Mutating an antibody Fv against an SgcJ/EcaC family oxidoreductase

A histidine at the end of a helix sat at the centre of the site on this target, an SgcJ/EcaC family oxidoreductase, with both chains of an antibody Fv reaching toward it. All structures and changes in binding described here came from computation, not experiment.

Target sequence: MSDASTQIEKLYRELLDFWNRQDVKGMASLFAMDGSIVGFDGSLMNGKIQMESEIGQIFAHHRTASYVGIIREIRLLRKDVALLRAVAGMVQKGENGKNRCI

Starting Fv: VH: EVQLEESGPELVKPGASVKISCKASGYSITDYAINWLRQKPGQGLEWIGWVNPRNSDYNEKFKDKATLTADTSSSIVYMHLSSLTSDDNAVYFCTRSDLETDDRYWGEGTLLTVSS VL: DILMTQTPLSLPVSLGDQASISCRSSQSLLSSSGYTYLEWYLQKPGQSPTLLIYKVSNRASGVPDRFSGSGSGTDFTLKISRVEAEDLGVYYCFQLTHMPITFGAGTKLEVK

Predicted complex (target, then binder):
């Protein structure tokens, strides 16, 4: 794994870790000011400020799941641009949950 | 049945600190954050912050006033308020919500009186 | 912070009257997920606030059908079709779409 690929994997692991620790500011710190998130439900958060506000609302007022991820591909598109593809699954709960981990 | 049980009223001197508790039963405090609000006499409400065993976040107004902690083993959430003044006279509520449903749970409120 | 402007601040009524309370926000309360987290609460003296309406127009369990909520974007209304003695108290609107949570100043519903 190249130094660039290692750095990209670390960034993805940090993203999951911040979500799982419910660290709103940590999550937002991984994005540029004009970065965006498209949620599983099709919702769109445009910009770091909207991310902090709405992710904060999620952690304050909703039941949230923890996630594990499996990286499928890291592809360097340019010297300073990469694509990471991953599959993420929810951690089991109850009888340790009905959701599958991938 | 979900219940939030707050500690009793507090009477303190200016400059002191206080620790208000909120004991949660009927659910795991790892599943939902507890939010803290205050209501000054004859005035509206203010949001202080939220807390669970993993993290907390604060209204910027209260960052230097309040510290929120949670103890999973006892299912108790704490709010520590420092450097108290008469501006902190209020009833303090802990709440748990789920905005996808109508589930809303409130403590009875903790009256804080800072007397000179 | 989202400013919530609630009017009127005091609403004297006769029992059986209709009552209407307005809440306006300084920004849209429509979230990225398409929901508007605007809620109405009633607080009776010496008690915690009690949920009446969530997501603008949904009555909470056990809330009588004389309560209704409406609105969108920045402009919201709570109506009580026939005020009863148990409805007296202070009404608040809460916005929970954006952090920090912010609140209207309250409307005291009281008998003339």

That histidine was H61. Antibody residues carry HC or LC, for heavy or light chain, and are numbered sequentially along each; unlabelled residues are the target's. Each candidate was built on and compared with the baseline, the best design so far.

The first candidate, HC D31V + LC Y37W, replaced a salt bridge partner of R63 and a tyrosine resting on Q57. Predicted affinity was about the same. HC V31 lay against R63 and LC W37 moved to H62, suggesting that the salt bridge was replaceable.

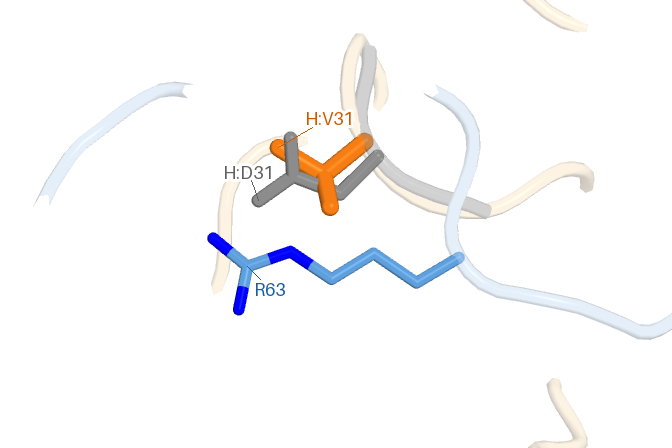
HC D31V beside R63, with the old side chain gray, the new one orange and target residues blue. These views use one predicted model apiece and draw its polar contacts as dashes; the discussion ignores those that don't recur across predictions.

LC S32Y + LC M99Q altered a serine hydrogen-bonded to E54 and a methionine lying along S53, G56, Q57 and A60. The pair made little difference in silico. The tyrosine spread over S43, M45, E54 and I58, while the glutamine lost A60, so gains and losses may have cancelled.

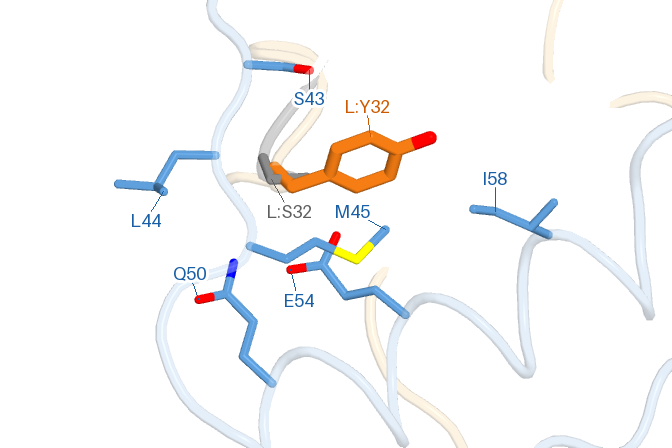
LC S32Y with S43, M45, E54, I58 and nearby target residues.

LC I101T changed an isoleucine packed against H61. It outperformed the baseline in silico and was kept. The threonine hydrogen-bonded to H61, although HC D57 lost its salt bridge to K25. A small hydroxyl-bearing side chain probably suited this polar neighbourhood better than a hydrocarbon.

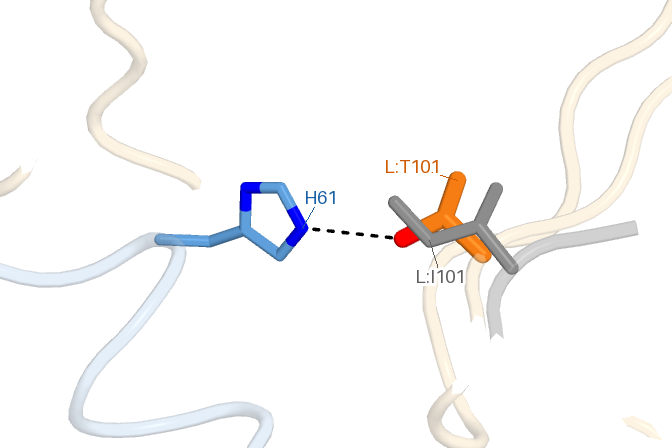
LC I101T next to H61.

HC Y32M + HC W50K removed aromatic rings from H62 and R63, and from F59 and A60, respectively. Predicted affinity was lower. The methionine kept both partners; the lysine bonded to the Q22 backbone but left F59, and LC T101 lost its bond to H61. Uncovering F59 was one plausible cost.

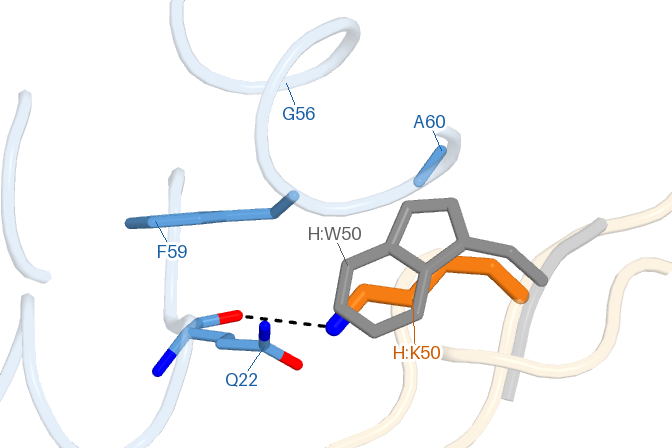
HC W50K among Q22, G56, F59 and A60.

Next came HC A33V + HC N35Q + HC D98G + LC S33P. HC A33 touched A60 and HC N35 bonded to its backbone; HC D98 only grazed H61 through R63, and LC S33 grazed D41 and S43. The candidate underperformed badly in silico, yielding no reliable model of the complex. Crowding at A60 or altered loop shapes were possible causes.

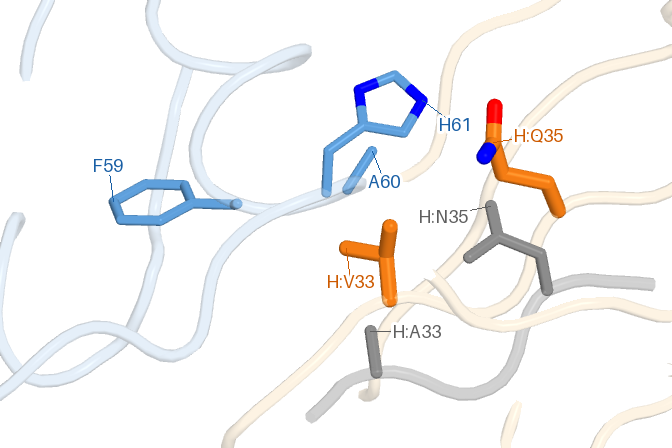
HC A33V and HC N35Q near F59, A60 and H61.

In HC D31S + HC Y32K + HC L99R + LC S33T, the old HC residues gripped the stretch from H61 to T64, with the leucine also on Q57; the LC serine was peripheral. Predicted affinity fell sharply. HC S31 made little contact, and HC K32 and HC R99 both lost H62. Adding positive charge near R63 may also have hurt.

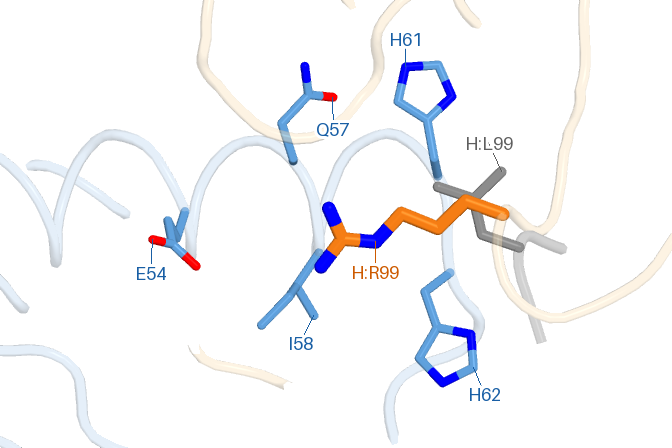
HC L99R with E54, Q57, I58, H61 and H62.

HC D31Y + HC L99K + LC S33M + LC L96Y revisited the R63 salt bridge, the HC leucine on H61 and H62, and the peripheral serine, and also replaced an LC leucine touching H61 and Q57. This set greatly underperformed in silico. No trustworthy pose emerged, leaving the cause open, though both leucines flanking H61 were gone.

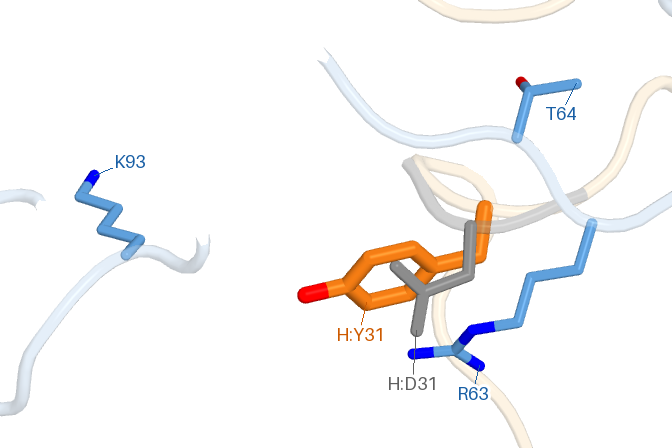
HC D31Y near R63, T64 and K93.

HC R54S + HC N55D changed an arginine contacting Q22 and S66 and an asparagine bonded to the backbone of R21 and Q22. Predicted affinity was much lower. The serine touched R21, while the aspartate lost the backbone bonds and sat near D23. Repulsion between the acids likely contributed.

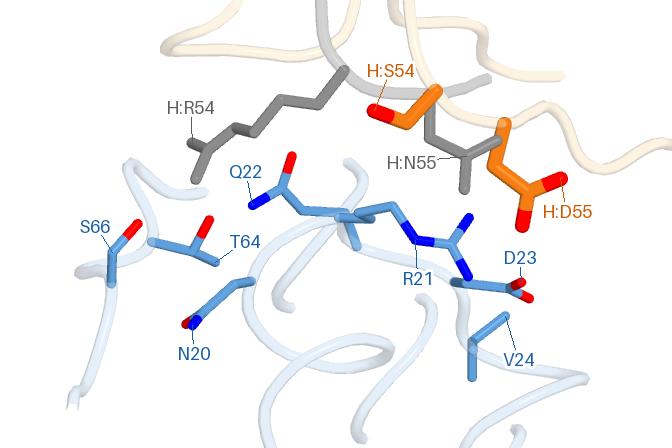
HC N55D and HC R54S near R21, Q22, D23 and S66.

HC N52Y + LC S32G replaced hydrogen-bond partners of Q22 and E54, respectively. Predicted affinity was higher, and both mutations entered the baseline. The tyrosine covered Q22 and F59 and bonded to T64 and the F59 backbone, while the glycine made a backbone bond with L44. The ring's broad contact was an appealing explanation, but neither mutation was tested alone.

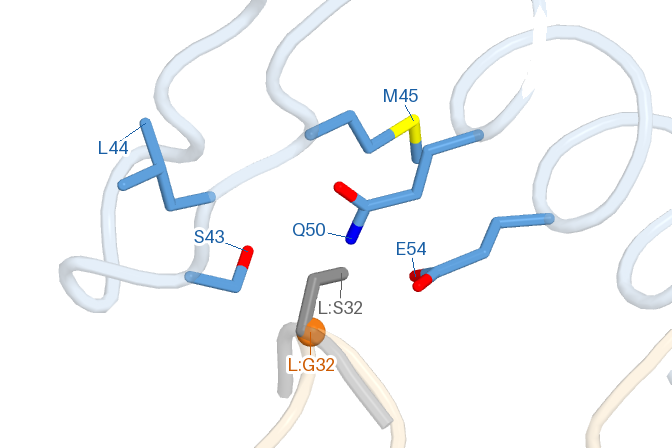
LC S32G with S43, L44, M45, Q50 and E54.

HC T30D altered a threonine hydrogen-bonded to K93. It performed on a par with the baseline in silico. The aspartate formed no salt bridge with K93 and merely brushed T64, so this edge contact seemed to matter little.

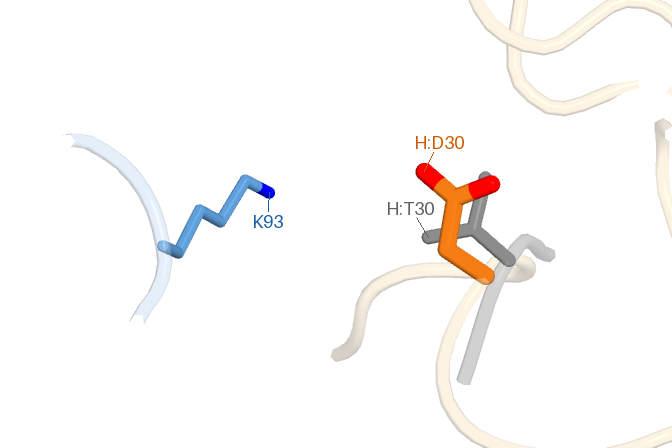
HC T30D beside K93.

HC T30M + HC Y32D + HC A33Y + LC Y37Q changed that same threonine, the ring on H62 and R63, the alanine on A60 and a tyrosine now just skimming H62. Predicted affinity dropped steeply, and the complex could not be modelled with confidence. A tyrosine may not have fitted against A60, though the other mutations could share the blame.

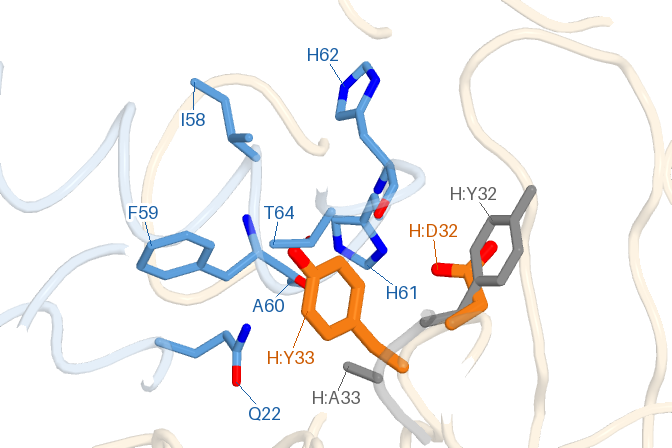
HC A33Y and HC Y32D, laid onto the earlier design's pose, near F59, A60, H61 and H62.

HC A33S + HC Y52N + LC G32Y + LC M99F altered the contacts with A60, with Q22 and F59, with L44 and E54, and with S53 through Q57, in that order. The result fell far below the baseline in silico. The serine kept A60 and bonded to the F59 backbone, but the asparagine reached only Q22, the tyrosine shifted to Q50, and the phenylalanine lost S53. These losses together probably outweighed the new bonds.

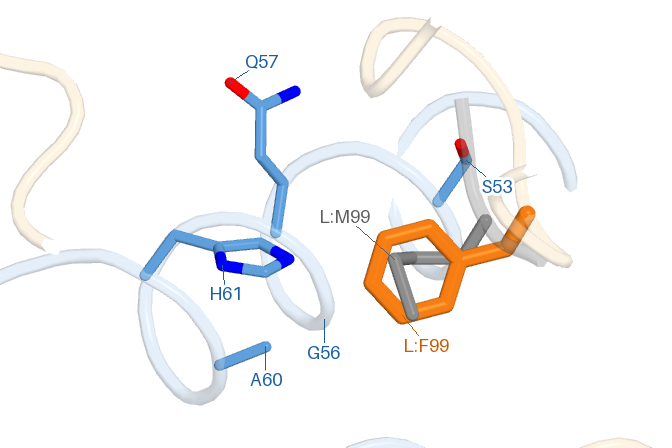
LC M99F along S53, G56, Q57, A60 and H61.

HC D98E + LC H98K changed residues at the fringes of H61 through R63 and of S53, respectively. Predicted affinity hardly moved, and the baseline stood. The glutamate bonded to H62 and the R63 backbone, and the lysine formed a salt bridge with E54. Such polar contacts may only have repaid the cost of shedding water.

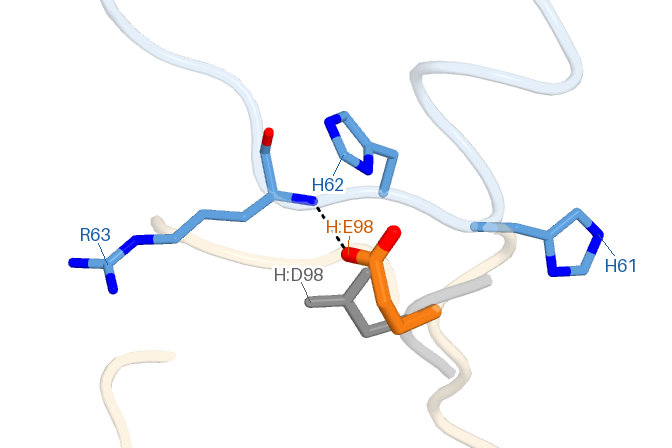
HC D98E with H61, H62 and R63.

HC D31N neutralized an aspartate that by then formed salt bridges with both R63 and K93. It roughly matched the baseline in silico. The asparagine rested on R63, kept the backbone bond with T64 and bonded to the K93 backbone, indicating that negative charge was dispensable here.

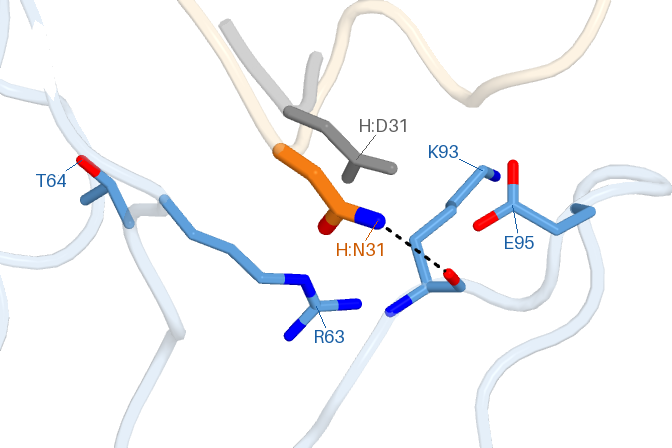
HC D31N among R63, T64, K93 and E95.

LC L96W enlarged the leucine that touched H61 and bonded through its backbone to Q57. This candidate underperformed in silico. The tryptophan kept both contacts, but LC M99 came away from S53, perhaps because the bulky ring displaced their shared loop.

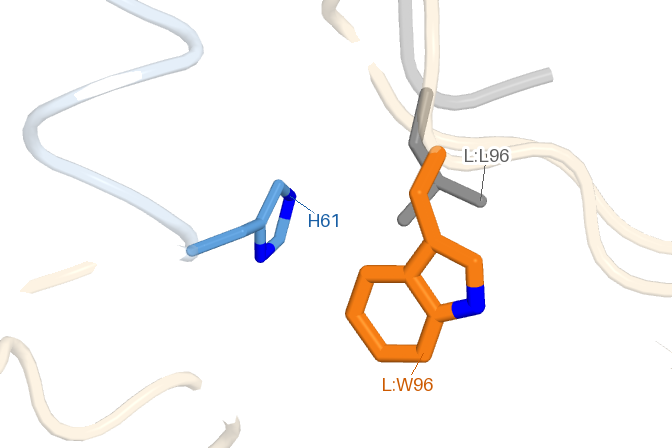
LC L96W against H61.

HC D31W + HC W50Y + HC E100Y + LC G32S replaced the aspartate paired with R63 and K93, the tryptophan on Q22, V24, F59 and A60, a glutamate bonded to H62, and the glycine at L44 and E54. The combination outperformed the baseline in silico and replaced it. HC W31 lay on R63 and HC Y100 on H62. HC Y50 kept F59 and A60 while bonding to the Q22 backbone, and LC S32 regained its side-chain bond to E54. Aromatic packing may have helped, though no single mutation could be credited.

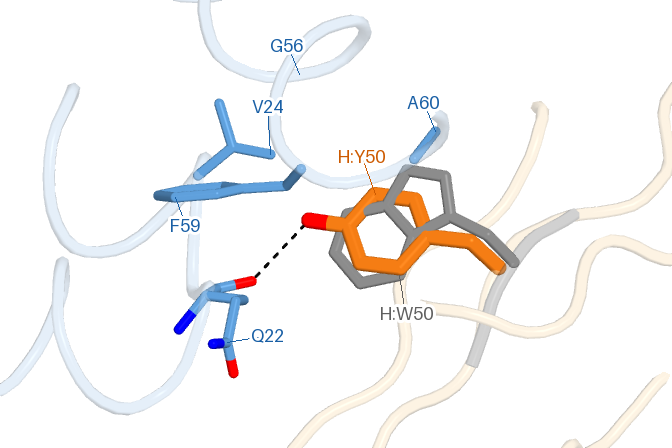
HC W50Y among Q22, V24, G56, F59 and A60.

That candidate was the best overall, with a confidently modelled interface and far higher predicted affinity than the start. It carried HC D31W + HC W50Y + HC N52Y + HC E100Y + LC I101T, with LC position 32 back at serine.

Final Fv: VH: EVQLEESGPELVKPGASVKISCKASGYSITWYAINWLRQKPGQGLEWIGYVYPRNSDYNEKFKDKATLTADTSSSIVYMHLSSLTSDDNAVYFCTRSDLYTDDRYWGEGTLLTVSS VL: DILMTQTPLSLPVSLGDQASISCRSSQSLLSSSGYTYLEWYLQKPGQSPTLLIYKVSNRASGVPDRFSGSGSGTDFTLKISRVEAEDLGVYYCFQLTHMPTTFGAGTKLEVK

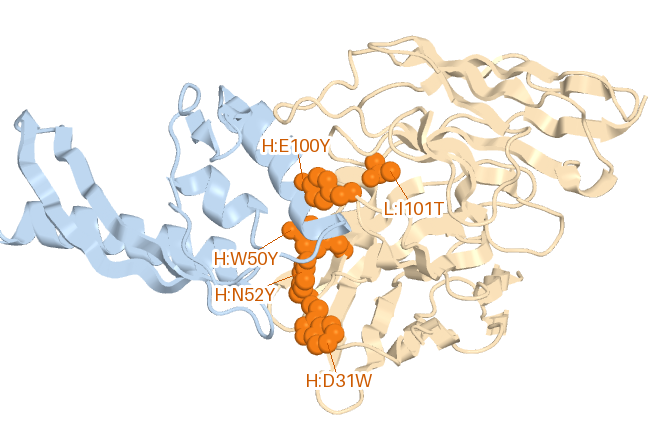
The final complex, with the target pale blue, the binder pale orange and side chains that differ from the start as orange spheres.

The predictions favored an interface centred on F59 through R63. Around H61, they favored leucines at HC 99 and LC 96 and a small polar threonine at LC 101, which in the final model bonded to Q57. For F59 and Q22, they favored tyrosines at HC 50 and HC 52, whose rings packed while their hydroxyls could reach the target backbone. The best design met A60 with the small HC A33 and a hydrogen bond from HC N35, laid aromatics at HC 31, 32 and 100 over H62 and R63, and ran LC M99 along the helix from S53 to Q57. Of these choices, only the threonine was isolated as an improvement.

The predictions disfavored tryptophan at LC 96. Less certainly, since the mutations came in groups, they disfavored more bulk at HC 33, positive charge at HC 32, 50 or 99, and an acid at HC 55 facing D23. Salt bridges to R63, K93 or E54 brought no clear predicted benefit.